# A minibinder against the MATH domain of fnkC

The surface covered by the binder ran from an exposed β-strand rich in aromatic residues, across a hydrophobic patch, to an acidic rim. It belonged to the MATH domain of fnkC, a probable inactive serine/threonine-protein kinase from Dictyostelium discoideum. All structures were computed, so every binding effect described here is a prediction rather than a measurement.

Target sequence: NQAFSYSVPMMSKKSEPFISPIFMSCGRKWIIKIYPMGQPSSNYMSVFLEYRDEGEENVHFSLELISQLYPEQSIKYWVQYRFNSKSNSFGYPKFIGVSTLMDPDMGFLVNDTIILNVSI

Starting binder, 77 residues: NPPRTVIEMDEFPTAMADELWRQIAAALDPDSDEDIKMHVETVDGKPKLILDLINVSADFIHAIAEMILSIKKKARQ

Modelled complex:
Amino acid sequence: NQAFSYSVPMMSKKSEPFISPIFMSCGRKWIIKIYPMGQPSSNYMSVFLEYRDEGEENVHFSLELISQLYPEQSIKYWVQYRFNSKSNSFGYPKFIGVSTLMDPDMGFLVNDTIILNVSI
Amino acid sequence: NPPRTVIEMDEFPTAMADELWRQIAAALDPDSDEDIKMHVETVDGKPKLILDLINVSADFIHAIAEMILSIKKKARQ
């Protein structure tokens, strides 16, 4: 079980996703994809985990959006999913509303940056 | 089978947990087969409030997350 933290610059990702480098967890290759304005363009940020390896891997994984100002405001999702070449991506197309994400009283966005923690 | 999503958070005081459940229950479609359970579970020695979401649509998962965030924000203020 490994945890990874990604700082996502929001203004530069308005029209394109943040795509992480390939990382290793459970002996397999993965990436995280974050669509700050959704896919397709919407009022929601989307977050997906993508399997980048051969074979099949059944994992529990979590996605946590960190409130940088108010840690208790952070929100975490857990899911178990079986990844393979046919079904290589899973996540939350409506992870959080953009208006909530951008709300200064929520503390998610600091210096044009949000932080997402991924654990597999 | 559709994936089961769990939303995990620090344990709420009883009043906050009751308010969260009231909002969830008010938003449930009585004809829906969505299954939502709320309980406290110890995770790594710490009590956590667990929402177990079975057959719950992406729209409703999002709505529940927004309820949680709103309740937490009010408690902080």

The binder's first strand paired with the target through backbone hydrogen bonds from Val6 and Glu8 to target Trp78 and Lys76. Its second helix laid Leu69 against target Ile75, Ile96, Met106 and Phe108, while Lys73 formed salt bridges to target Asp103 and Asp105. Each trial applied script-chosen mutations to the incumbent, the best design so far.

## The second helix and the N-terminal loop

Trial 1 made H62D in the second helix, where the histidine had rested against target Tyr44, Lys94 and Ile96. The mutation was predicted to be affinity-reducing and was discarded. The aspartate found no stable partner and the binder docked differently, suggesting that a short, charged side chain could not replace the ring's packing.

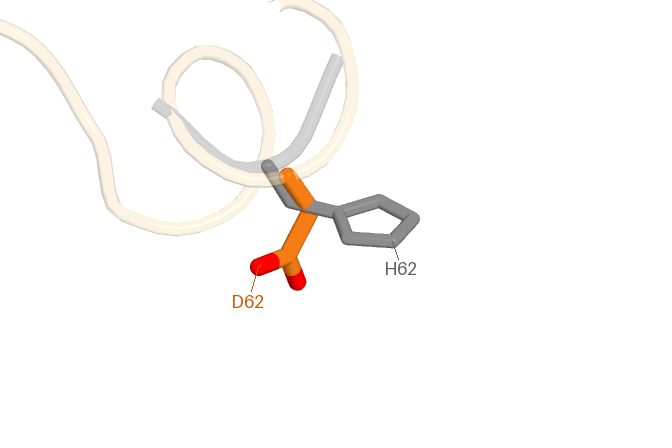
H62D with the binders superimposed, the old side chain gray and the new one orange; target residues, blue in other close-ups, were too distant to draw. These views use one predicted model apiece and draw its polar contacts as dashes; the discussion ignores those that don't recur across predictions.

Trial 2 combined P3V, R4I and I61V. Binder Pro3 had lain against target Tyr81 and Phe90, Arg4 had grazed the target strand, and Ile61 had met target Tyr77. What followed for predicted binding was a large impairment. Binder Val3 left the aromatic pair, Val61 only brushed its tyrosine, and Thr5 lost its hydrogen bond to target Tyr92. Thinner packing at several sites may have been responsible.

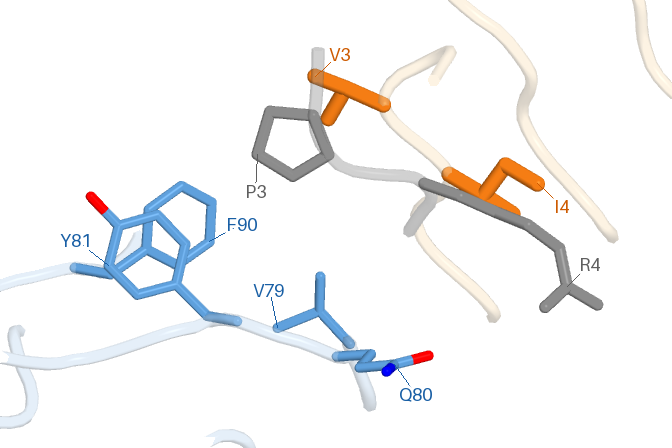
R4I and P3V beside target Val79, Gln80, Tyr81 and Phe90.

Trial 3 made P3I, at the same aromatic pair, with P13D in a loop and K37D in the second strand, where neither old residue had engaged the target. The modelled association seemed to improve slightly, and this design became the incumbent. Binder Ile3 retained both aromatic contacts, as suits a hydrophobic side chain, while the aspartates made none. The contacts did not reveal which mutation helped.

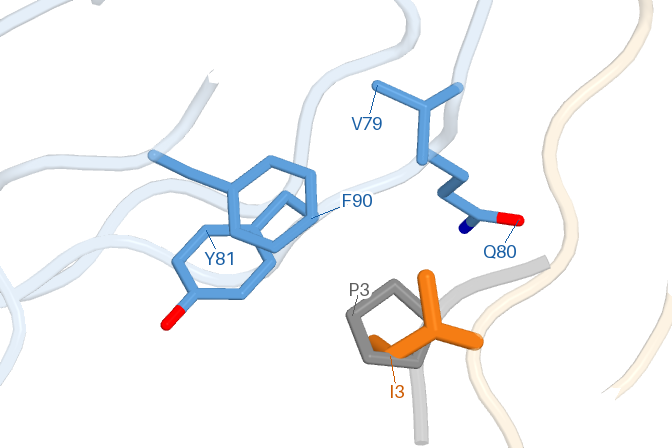
P3I beside target Val79, Gln80, Tyr81 and Phe90.

## The paired strand and the helix face

Trial 4 combined T5F, A65M and E66H. Binder Thr5 had hydrogen-bonded to target Tyr92, Ala65 had skimmed target Ile75 and Tyr77, and Glu66 had hydrogen-bonded to target Thr100 and the Gly97 backbone. The prediction classed the set as strongly affinity-reducing. The binder shifted, and none of the new residues held a contact, possibly because their bulk did not fit the original arrangement.

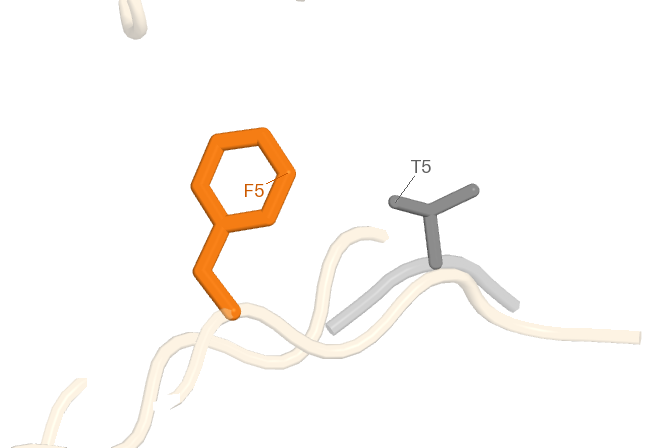
T5F with the binders superimposed and no target residue within drawing distance.

Trial 5 made E8W, D10N and R76Y. The side chain of binder Glu8 had hydrogen-bonded to target Trp78, Asp10 had been free, and Arg76, at the helix end, had reached target Tyr70, Gln73 and the Asp105 backbone. The computed consequence was a severe impairment of binding. Binder Trp8 preserved the strand pairing, Asn10 grazed target Glu72, and Tyr76 met target Tyr70 and Glu72. The new rings apparently did not repay the lost side-chain hydrogen bonds.

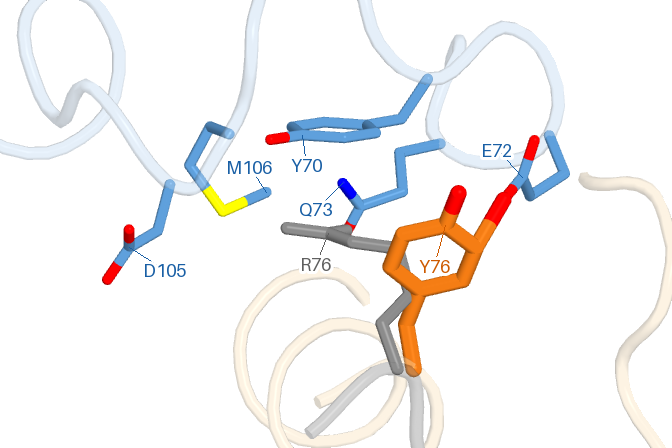
R76Y among target Tyr70, Glu72, Gln73, Asp105 and Met106.

Trial 6 combined E8D, I61W and E66N, replacing residues that had contacted target Lys76 and Trp78, Tyr77, and Gly97 and Thr100, respectively. The modelled association seemed to deteriorate sharply. The binder moved, leaving all three positions disengaged. A bulky indole or the shorter reach at position 8 could have contributed.

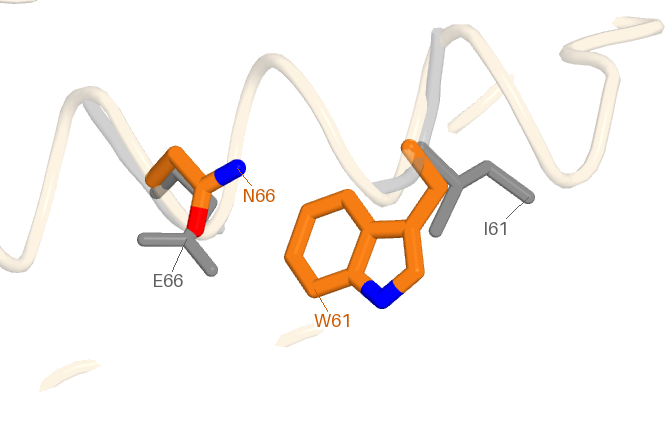
E66N and I61W with the binders superimposed and no target residue near enough to draw.

## The helix end and the chain termini

Trial 7 made L69F, K72I and K73Y. Binder Leu69 had occupied the hydrophobic patch, Lys72 had leaned on target Glu72, and Lys73 had paired with target Asp103 and Asp105. This mutant was predicted to be strongly affinity-reducing. Binder Phe69 still covered the patch and Ile72 met target Gln73, but Tyr73 could not form the salt bridges. Removing positive charge beside the acidic rim was a plausible cause.

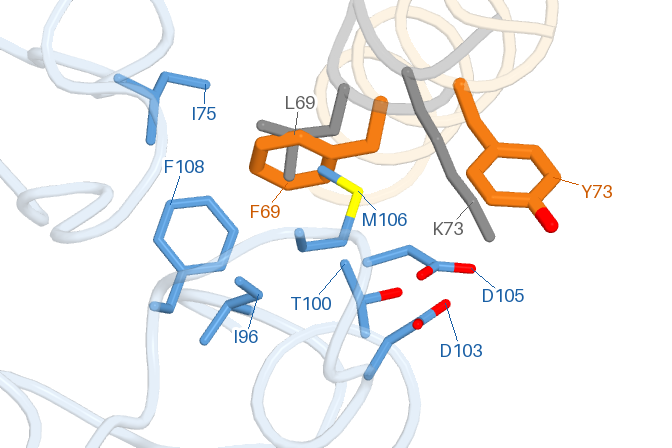
L69F and K73Y with target Ile75, Ile96, Asp103, Asp105, Met106 and Phe108.

Trial 8 combined E66T, K72H and R76H. The glutamate had bonded to target Gly97 and Thr100, the lysine had touched target Glu72, and the arginine had engaged target Tyr70, Gln73 and Asp105. Predicted binding was impaired. Binder His72 hydrogen-bonded to the backbone of target Glu72, but Thr66 and His76 had no lasting partners. Histidine may have been too short to stand in for arginine.

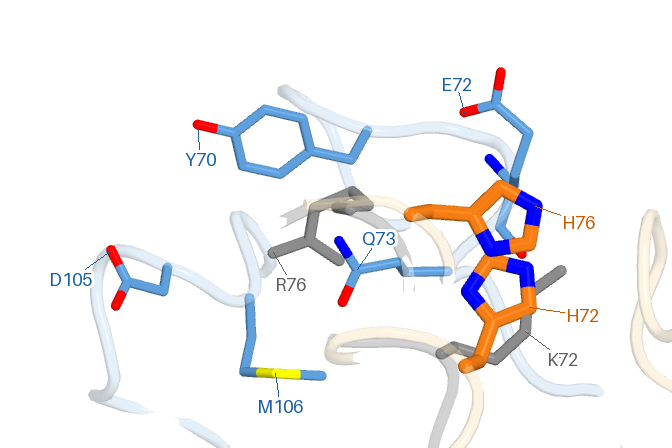
K72H and R76H near target Tyr70, Glu72, Gln73, Asp105 and Met106.

Trial 9 made P2E at an N-terminal residue with no persistent target contact. The modelled association seemed to hold, and the incumbent stayed. The glutamate was equally unengaged, which probably explained the tolerance.

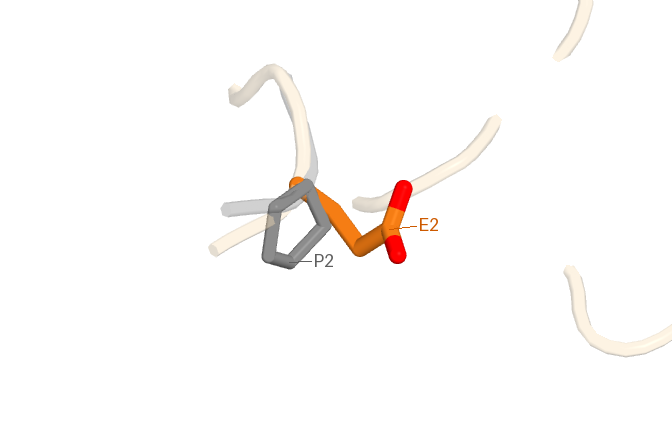
P2E, with no target residue close enough to appear.

Trial 10 combined E8D, E66W and R76D, replacing side chains that had hydrogen-bonded to target Trp78, to Gly97 and Thr100, and to Gln73 and Asp105. The computed classification was strongly affinity-reducing. The binder settled differently, with none of the three in stable contact. Among other possible causes, the acidic rim may have repelled binder Asp76.

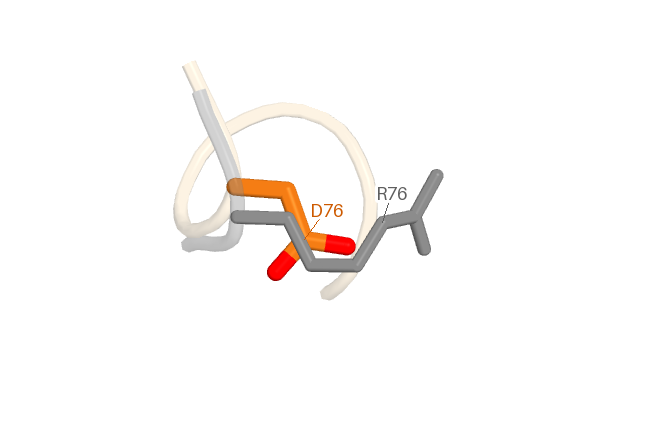
R76D with the binders superimposed and no target residue in drawing range.

Trial 11 made Q77T at the binder's C-terminus, which had only brushed target Asp105. No net effect on binding was predicted, and the mutation was not kept. The threonine lost that marginal contact, which presumably had contributed little.

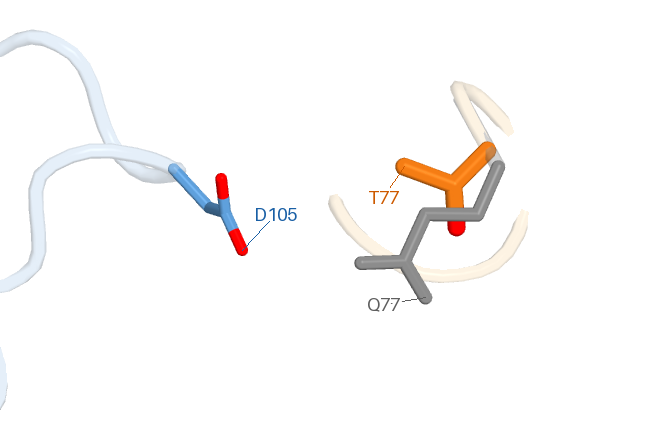
Q77T beside target Asp105.

## The length of the helix and the periphery

Trial 12 combined I3E, H62Q and A65I. Binder Ile3 had covered target Tyr81 and Phe90, His62 had met target Tyr44, Lys94 and Ile96, and Ala65 had grazed target Ile75 and Tyr77. The modelled association seemed unchanged, so the incumbent remained. Binder Glu3 left the aromatic pair, but Pro2 took its place. Binder Gln62 hydrogen-bonded to target Tyr77 and the Lys94 and Phe95 backbones, while Ile65 pressed against target Ile75. Gains and losses may have cancelled.

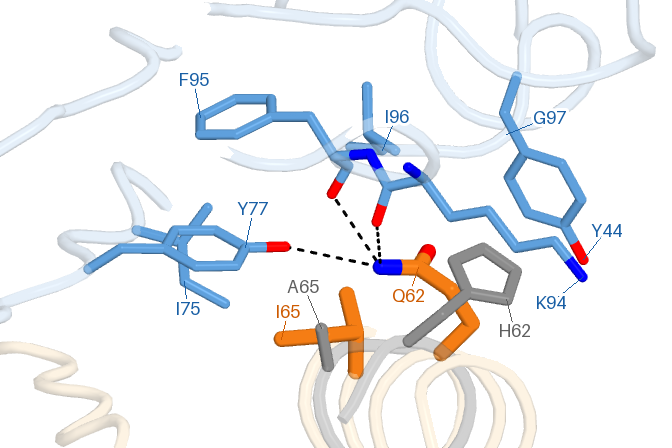
H62Q and A65I among target Tyr44, Ile75, Tyr77, Lys94, Phe95 and Ile96.

Trial 13 made R4F, K72L and R76M, replacing basic residues that had skimmed the target strand, touched target Glu72, and engaged target Tyr70, Gln73 and Asp105. The prediction classed the mutant as strongly affinity-reducing. The binder repositioned, and no new side chain held a contact. Hydrophobic replacements probably suited the polar, acidic rim poorly.

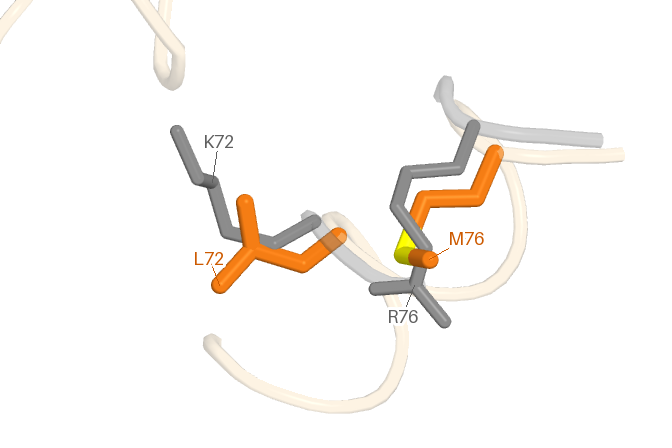
R76M and K72L with the binders superimposed and no target residue close enough to draw.

Trial 14 made E66T alone, removing the glutamate that had hydrogen-bonded to target Gly97 and Thr100. What followed for predicted binding was enhancement, and the mutant became the incumbent. The threonine had no regular partner, but binder Met9 now lay against target Gln73, Ser74 and Ile75. That added packing may have outweighed the lost bonds. The result also implicated the histidines, singly or together, in the loss in trial 8.

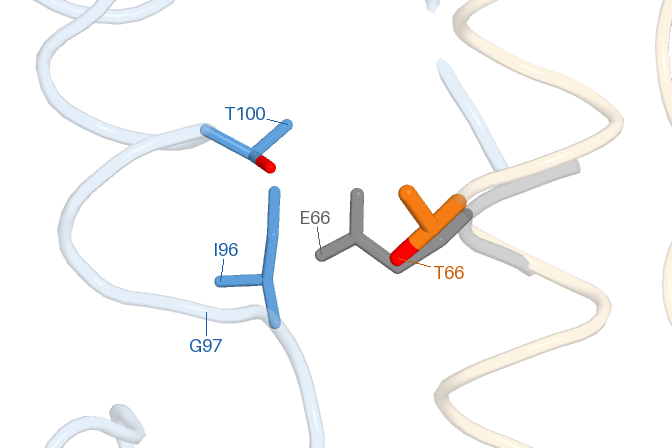
E66T near target Ile96, Gly97 and Thr100.

Trial 15 made F60M at a second-helix position without sustained target contact. The modelled association seemed to hold, and the incumbent was retained. The methionine stayed unengaged. Binder Ile61 gained packing against target Tyr77 and Tyr92 while binder Glu8 lost its bonds to the target strand, perhaps an even exchange.

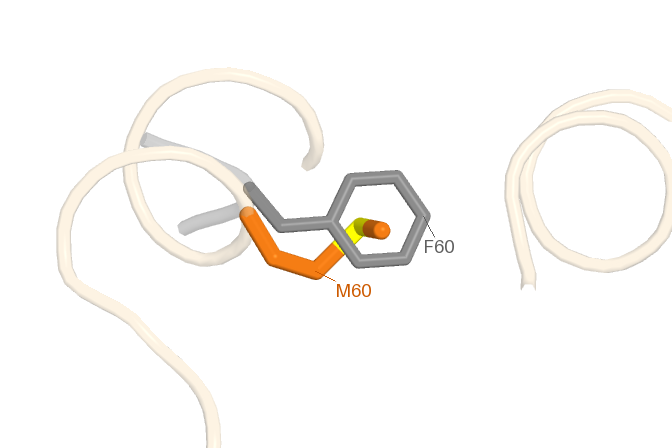
F60M, with no target residue within drawing distance.

Trial 16 combined A26P in the first helix, D44N in a loop and the reversion T66E. None of the old residues had held a target contact. The set was predicted to be affinity-enhancing and was kept. Binder Glu66 regained its bonds to target Gly97 and Thr100, Leu69 gained contact with target Ile96, and the Met9 packing persisted. Having both sets of contacts may have helped. Binder Pro26 and Asn44 remained off the interface, so any contribution from them was presumably indirect.

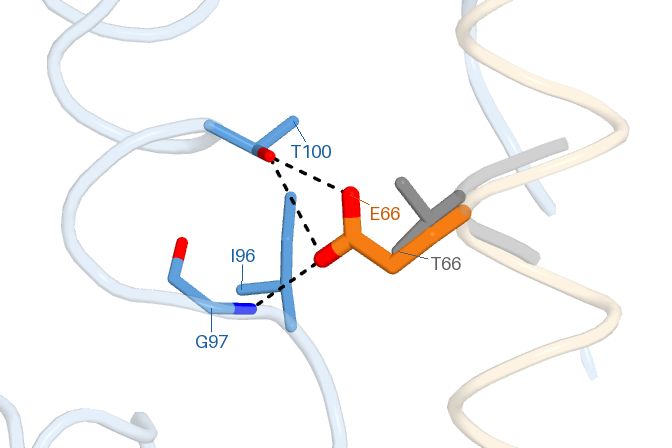
T66E near target Ile96, Gly97 and Thr100.

## The whole interface

The design from trial 16 was the best overall, carrying P3I, P13D, A26P, K37D and D44N. Its interface was modelled with confidence, and its predicted binding was far better than that of the start.

Final binder: NPIRTVIEMDEFDTAMADELWRQIAPALDPDSDEDIDMHVETVNGKPKLILDLINVSADFIHAIAEMILSIKKKARQ

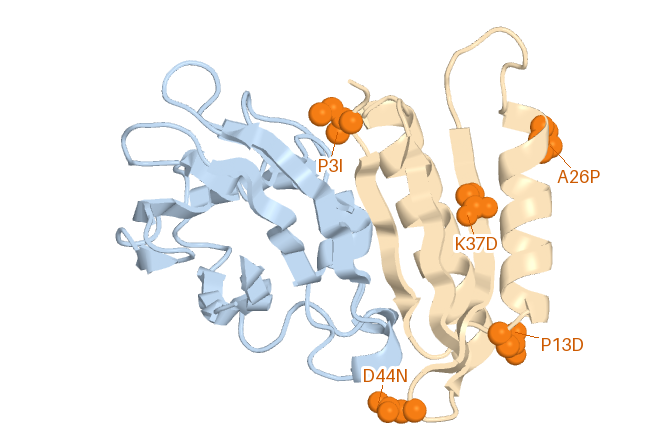
The final complex, with the target pale blue, the binder pale orange and side chains that differed from the start as orange spheres.

The predictions favored a binder strand paired through Val6 and Glu8, with Thr5 bonding to target Tyr92 and hydrophobic Ile7 and Met9 beside target Ile75. They also favored nonpolar cover for target Tyr81 and Phe90, supplied from binder position 3 or its neighbor.

Along the binder helix, the favored arrangement placed Asp59 by target Lys94, a side chain able to pack and hydrogen-bond at 62, leucine at 69 on the hydrophobic patch, and long basic residues at 72, 73 and 76 toward the acidic rim. Position 66 accepted glutamate or threonine, depending on context.

The predictions disfavored aspartate at binder position 62. They also disfavored every combination that replaced binder Glu8, Ile61 or a basic residue at the helix end, although none of those mutations was tested alone.